The target is a Pirin N-terminal domain-containing protein from Alteromonadaceae. Its site for this 82-residue minibinder combines a loop rich in aromatic residues with parts of nearby strands. All structures and binding effects described here were computed, not measured.

Target sequence: MQIRHAGARGKVNIGWLQSQHSFSFGHYYDANHMGHGPLRVINQDTVQPGGGFAEHGHANMEIISYVLRGGLAHKDSEGNESVIRPGDVQKMTAGTGIRHSEFNHSNSDTVEFLQIWVVPNKKNVAPGYVQQHIPALAEAASELTLIFSEEGRGASLPLYQDADVYAGRLLDNTTWQHELPSSRIGWLQVIEGTALVNGETVAAGDGVAFAPGEQVELSETAGFHALFFDMTAQ

Starting binder: DLRRDIEEWVRENASVLLDAEDDVTVRIAGEEFTAWENPSISVPNGLGSFFLRSVKRNRVYRVDIYLEDGELRASAELIEED

Predicted complex (target, then binder):
């Protein structure tokens, strides 16, 4: 496994936006961090009141916003309009093409969120938008919750990629284990708190890349909130 | 100037970058570059953004491809050189 330390991420500050890039994005280039399998973007954004991303387009990308605090207002060219808040699971499928805007919903408070882009395994599908509130994401538990899968199995939402995405808060001093077969790679994104990952300390903002066939063990969790991506190695 | 050579090449050969499914190696002004998609919020009327890294030299350009008055345009910016 390889740790992507929070402080080593690309940094952008343009007044209304503070962003930290886990991978190469925009004007930030790092040849060693172009992505991890189909996971291409993890940006941790803080947007000031009145700030936002004016209408812009995407094609052939699965785009997830995971709100950490505040509210993120979404509008798109397919007629969807919503506010994304903590505990929501949300994804926009760009497919053949979609335009959208994303603004801080509040006139007084910041919004903080993860923007996540996953390369799809099928091009030129119809654009789409899904959003669902998952109360379990607000509560600490003994395991992470599956929020996306290719098939949309169980309560998870569908995703155009061979990827299982888990999210949630773990109880303090919890052990969580996950095995990656040789056909799979993993990425752990720490949002809050601390844990040991295979005996190494990780903290808020850190990412961990797992190679095919690696075991994943979380232990000594304290205030721990994270996303975990289990993806095809192809 | 290599930057202008890149812009001219991209204007004439944009489909090589825009239609690529993976990274691609191209030759511009006698120099080889590996190109990757830059998942950036692009310029107005943007068609795509790319990192072009020299195979043999330590330099990287950001290249944006966009439409202006119905005509395809390219801009290149040196973002890394050692």
């Amino acid at each position: 496994m390889q740790i992507r330390h929070a402080g080593a991420r690309g940094k952008v500050n343009i007044g209304w936006l503070q962003s930290q890039h886990s991978f190469s994005f925009g004007h930030y280039y790092d040849a060693n961090h172009m992505g991890h399998g189909p996971l291409r973007v993890i940006n941790q954004d803080t947007v000031q009141p009145g700030g936002g991303f004016a209408e812009h387009g995407h094609a052939n990308m699965e785009i997830i916003s995971y709100v950490l605090r505040g509210g993120l207002a979404h509008k798109d060219s397919e007629g969807n309009e919503s506010v994304i808040r903590p505990g929501d699971v949300q994804k926009m499928t760009a497919g053949t093409g979609i335009r959208h805007s994303e603004f801080n919903h509040s006139n007084s408070d910041t919004v903080e969120f993860l923007q996540i882009w996953v390369v799809p395994n099928k091009k030129n599908v119809a654009p789409g938008y899904v959003q669902q509130h998952i109360p379990a994401l607000a509560e600490a538990a003994s395991e992470l919750t599956l929020i996306f899968s290719e098939e949309g199995r169980g309560a998870s939402l569908p995703l155009y990629q061979d990827a299982d995405v888990y999210a949630g808060r773990l109880l303090d001093n919890t052990t969580w284990q996950h095995e990656l077969p040789s056909s799979r790679i993993g990425w752990l994104q720490v949002i809050e708190g601390t844990a040991l990952v295979n005996g190494e300390t990780v903290a808020a903002g850190d990412g961990v890349a797992f190679a095919p066939g690696e075991q994943v063990e979380l232990s000594e969790t304290a205030g721990f909130h994270a996303l975990f991506f289990d993806m095809t190695a192809q | 100037d290599l930057r202008r050579d890149i812009e001219e090449w991209v204007r004439e050969n944009a489909s090589v970058l825009l239609d690529a499914e993976d990274d691609v190696t191209v030759r511009i002004a006698g120099e080889e570059f590996t190109a990757w998609e830059n998942p950036s919020i692009s310029v107005p009327n943007g068609l795509g953004s790319f990192f072009l890294r020299s195979v043999k030299r330590n330099r990287v350009y950001r290249v944006d491809i966009y439409l202006e008055d119905g005509e395809l345009r390219a801009s290149a910016e040196l973002i890394e050189e050692d």

The target loop runs through S24 to M34, and the strands supply residues including R40, V41, H56 and W117. Each variant was compared with the working design, meaning the best sequence so far, initially the starting binder.

The first variant paired the binder mutations F51Y and V60A and was predicted to bind more weakly. F51, on strand 3, had rested against target S24, F25, Y29 and M34, while V60, on strand 4, touched target Y29. The variant could not be placed reliably, and the loss could not be assigned to either mutation alone.

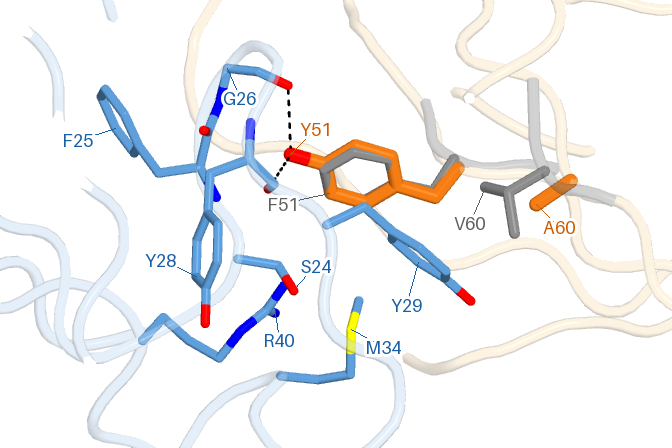
F51Y and V60A near target S24, F25, Y29 and M34, with old side chains in gray, new ones in orange and target residues in blue. The close-ups each come from a single predicted structure, whose polar contacts are dashed; the discussion ignores those that don't recur across predictions.

V60N by itself was predicted to be damaging. The asparagine still reached target Y29, so the contact survived with different chemistry. A polar amide is probably a poorer partner for that ring than valine's methyl groups, and asparagine also favors strands less.

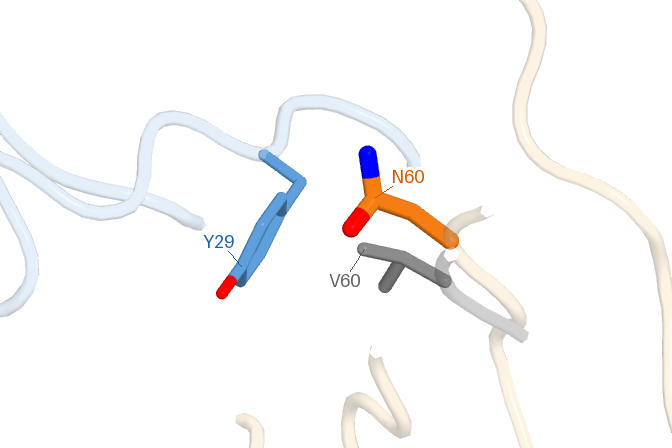
V60N beside target Y29.

With P39R and E77R together, the binder was predicted to bind far more weakly. P39, in a binder loop, had nestled among target F25, R40, V41 and W117, and E77, on strand 5, had hydrogen-bonded to target H27. No dependable arrangement emerged for the variant. Arginine may have crowded the proline's niche and repelled target R40, or losing the glutamate's hydrogen bond may have mattered.

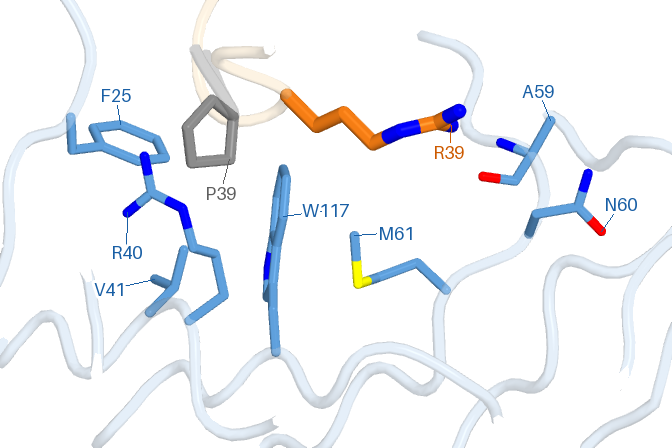
P39R laid onto the earlier design's pose, near target F25, R40, V41 and W117.

F51I was predicted to be severely damaging. The phenylalanine's contacts with the target loop gave way to a complex too uncertain to interpret. Isoleucine is also hydrophobic, so the result suggested that the position needed the reach and flat face of a ring.

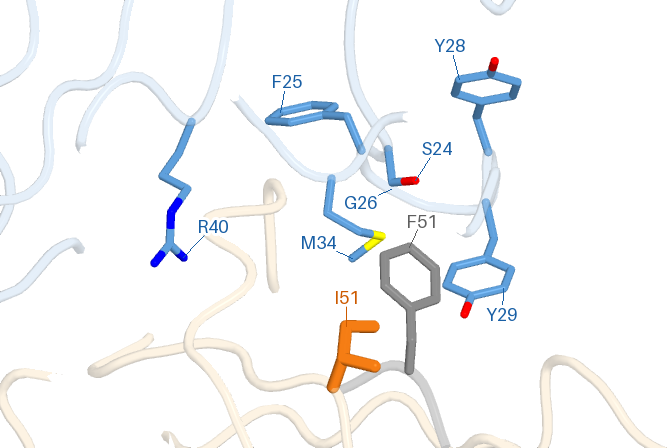
F51I with target S24, F25, Y28, Y29 and M34.

The F51G variant was predicted to bind much more weakly. It had no trustworthy placement, but glycine leaves no side chain to fill the space between target F25, Y29 and M34. Its flexibility could also have loosened strand 3.

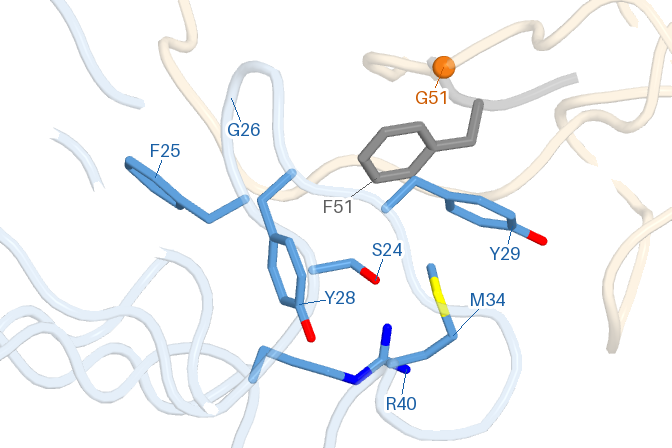
F51G near target F25, Y29 and M34.

Serine at the same position, F51S, was predicted to be highly damaging. Again the new contacts were uncertain. A short, polar side chain presumably could not cover the hydrophobic target surface that phenylalanine had buried. The starting binder remained the working design.

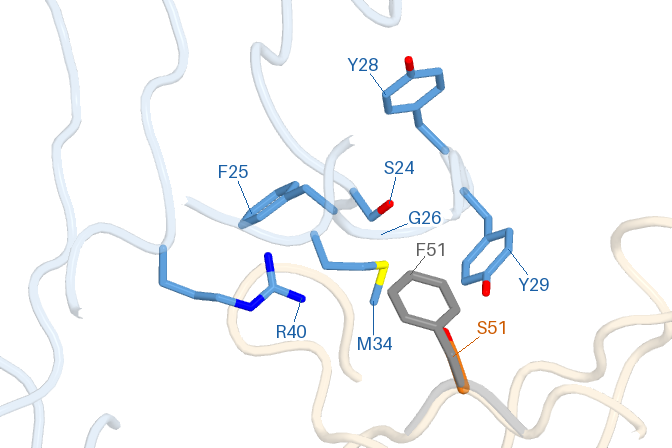
F51S superimposed on the earlier design's pose, with target F25, Y29 and M34.

E80Q, on strand 5, was predicted to be advantageous and entered the working design. The mutation removed a negative charge with little change in size, and both side chains only grazed target Y29. Elsewhere, binder F51 gained contact with target Y28, while target R40 lost its contact with binder P39 and its hydrogen bond to the backbone of binder E37. These mixed shifts did not clearly explain the gain.

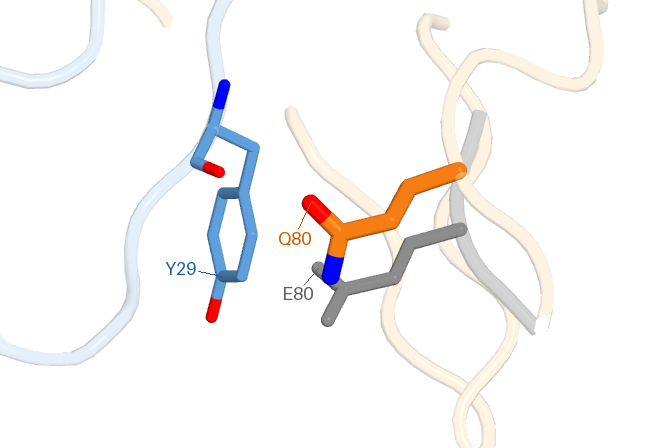
E80Q next to target Y29.

A variant combining W36H on strand 2 with R53P on strand 3 was predicted to bind more tightly. The tryptophan had lain against target Y29 and M34; histidine kept both contacts and added a hydrogen bond to Y29. Proline touched Y29, as arginine had. Binder E37 and P39 regained their interactions with target R40, and binder S40 met target F25. Either mutation could have been responsible, and both were carried forward.

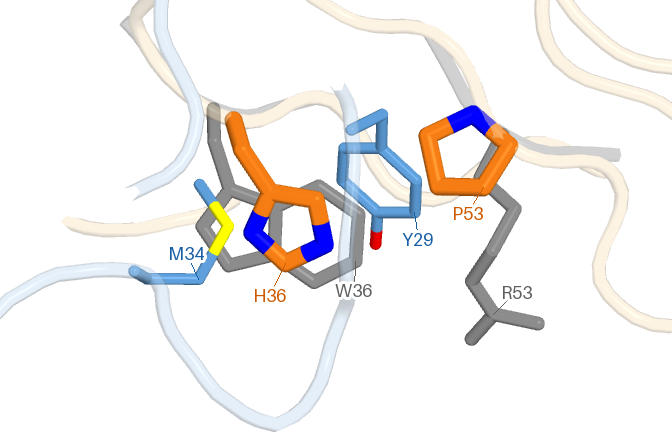
W36H and R53P alongside target Y29 and M34.

E37R with F51Y was predicted to be tolerated, with no clear change, and neither was kept. Binder position 37, on strand 2, hydrogen-bonded to target R40 through its backbone, which may explain why reversing its charge was acceptable. Tyrosine retained the phenylalanine's contacts and added hydrogen bonds to the backbone of target F25, G26 and Y28, while binder Q80 bonded to the backbone of target Y29. The extra bonds brought no net gain. Since tyrosine fitted here, V60A became the likelier cause of the first variant's loss, although it was never tested alone.

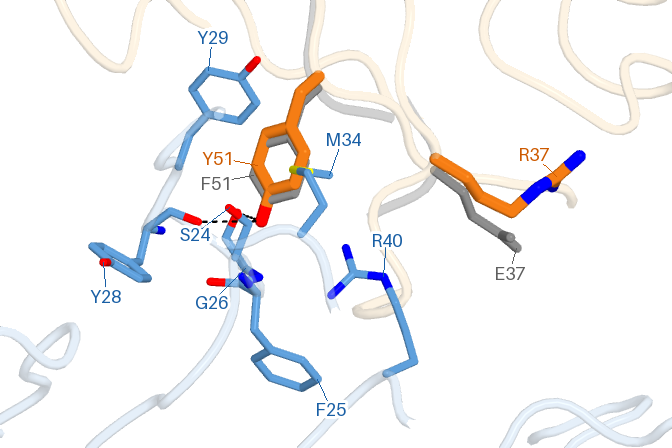
F51Y and E37R with target F25, G26, Y28, Y29 and R40.

I79A, on strand 5, was predicted to bind far more weakly. Alanine still touched target H27, as isoleucine had, and binder Q80 even gained contact with target Y29, including a hydrogen bond to its backbone. The contacts alone therefore did not explain so large a loss. Isoleucine's bulk may have covered H27 more fully or steadied the strand.

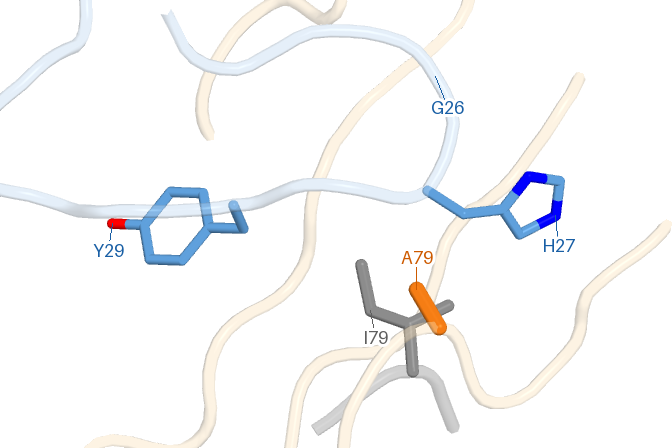
I79A near target G26, H27 and Y29.

H36F was predicted to bind about as tightly as the working design and was not adopted. Phenylalanine stayed against target M34 but lost histidine's contact and hydrogen bond with target Y29, and binder S40 parted from target F25. Either that hydrogen bond was worth little or the more hydrophobic ring compensated.

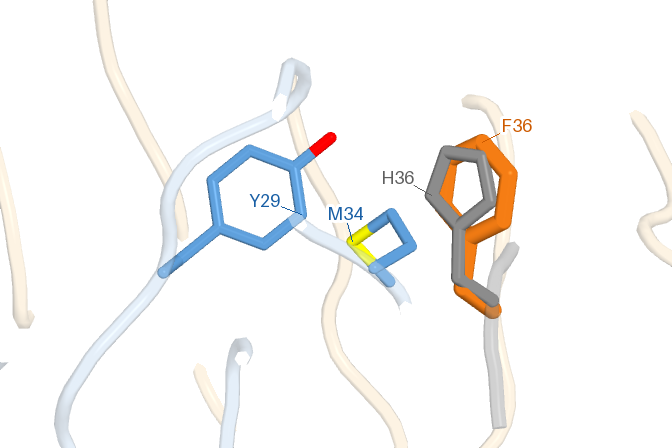
H36F beside target Y29 and M34.

Arginine at that position, H36R, was predicted to be advantageous and joined the working design. It preserved histidine's interactions with target Y29 and M34 and added a hydrogen bond to the backbone of target A31. Binder E37 exchanged its backbone hydrogen bond for a salt bridge with target R40, while binder F51 lost a contact with target G26. Arginine's length plausibly helped, letting its hydrocarbon stem lie along the loop while its tip reached a backbone carbonyl.

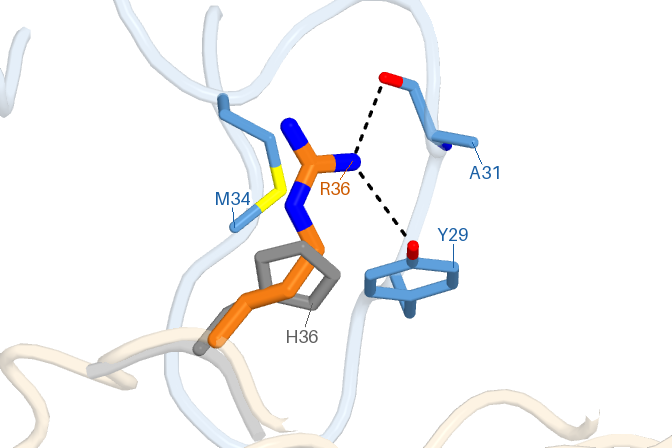
H36R with target Y29, A31 and M34.

In the binder loop, I41P was predicted to be tolerated, leaving binding about unchanged. Isoleucine had touched target H56, H58 and W117, and proline kept H56 and W117. A compact nonpolar residue seemed sufficient even without the H58 contact. The working design retained isoleucine.

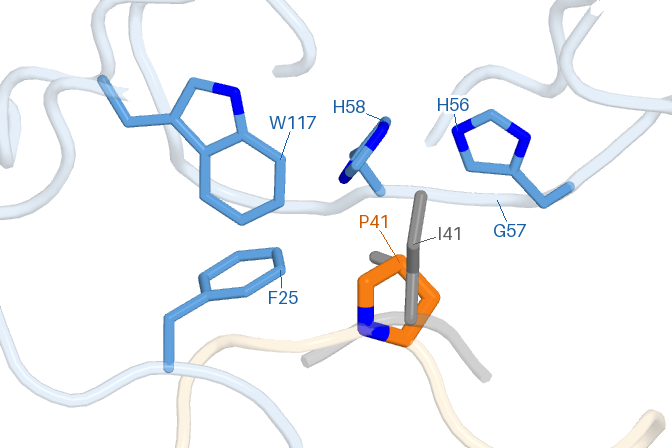
I41P near target H56, H58 and W117.

The combination of I41W and F51V was predicted to be severely damaging. Tryptophan left the isoleucine's partners for target L17, S19, H21, F25 and F53, while valine kept only target Y29 from the phenylalanine's broad patch. The hydrogen bond from binder R36 to target A31 and the salt bridge to target R40 disappeared, and binder N38 moved from target G26 toward S24 and R40. Losing the ring at 51 fitted the earlier results, but the bulky tryptophan may also have displaced the binder loop.

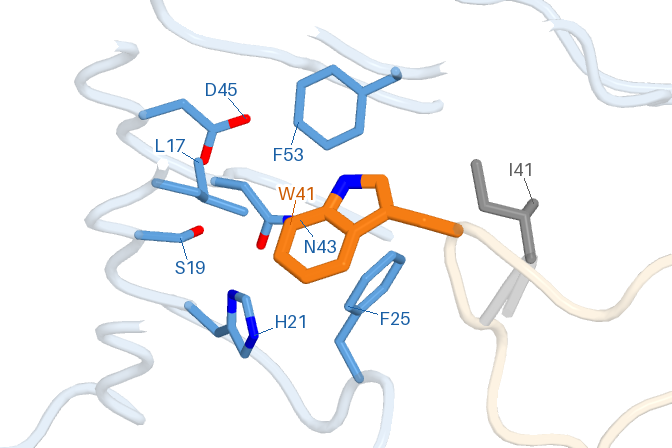
I41W among target L17, S19, H21, F25 and F53.

The loop variant N38T was predicted to bind more weakly and was set aside. Asparagine had sat against target G26 and hydrogen-bonded to its backbone, whereas threonine merely brushed target S24. The shorter, branched side chain probably lacked the reach. Binder R62 formed its own hydrogen bond to the G26 backbone, apparently without making up the difference.

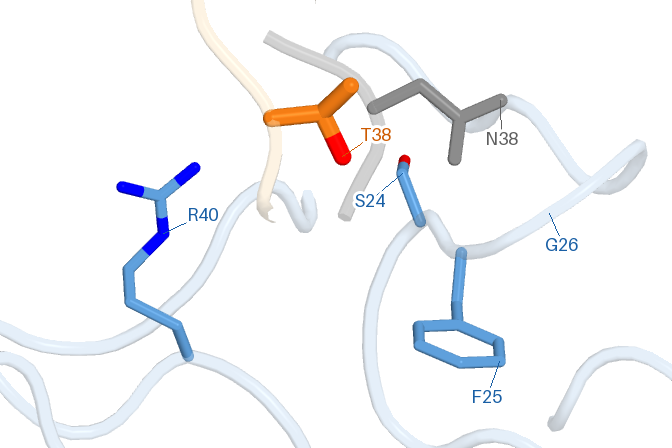
N38T with target S24, F25, G26 and R40.

The best design overall carried W36R (by way of histidine), R53P and E80Q. It was predicted to bind far more tightly than the starting binder, with a confidently modelled interface.

Final binder: DLRRDIEEWVRENASVLLDAEDDVTVRIAGEEFTARENPSISVPNGLGSFFLPSVKRNRVYRVDIYLEDGELRASAELIQED

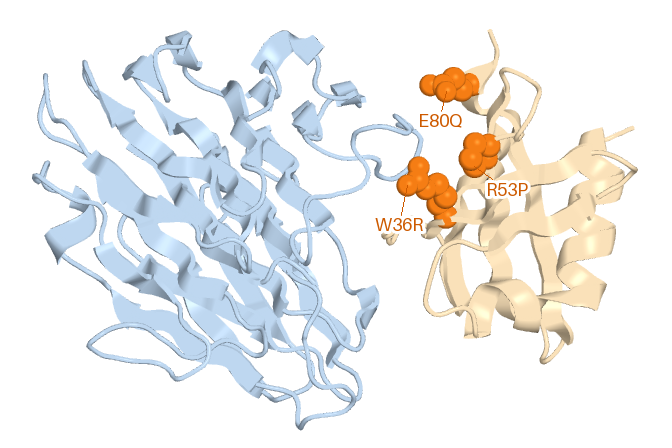
The final complex, with the target in pale blue, the binder in pale orange and side chains that differ from the start as orange spheres.

For this target, the predictions favored an aromatic ring at binder position 51, facing target F25, Y28, Y29 and M34. Phenylalanine served, and tyrosine appeared acceptable. Around it they favored branched hydrophobic side chains, with binder I79 against target H27 and binder V60 against target Y29. In the binder loop, they favored asparagine at 38 to reach the target backbone, and compact nonpolar residues near target W117: proline at 39 and isoleucine or proline at 41. Arginine was the preferred residue at binder 36 and glutamine at 80, while the case for proline at 53 rested on a paired mutation. Binder E37 complemented target R40, and binder R62 and E77 hydrogen-bonded to target H27, though none of these was tested alone.

The predictions argued against small or aliphatic residues at binder 51, alanine at 79, asparagine at 60 and threonine at 38. Arginines at 39 and 77 and tryptophan at 41 also warranted caution, although each appeared only in a double mutant.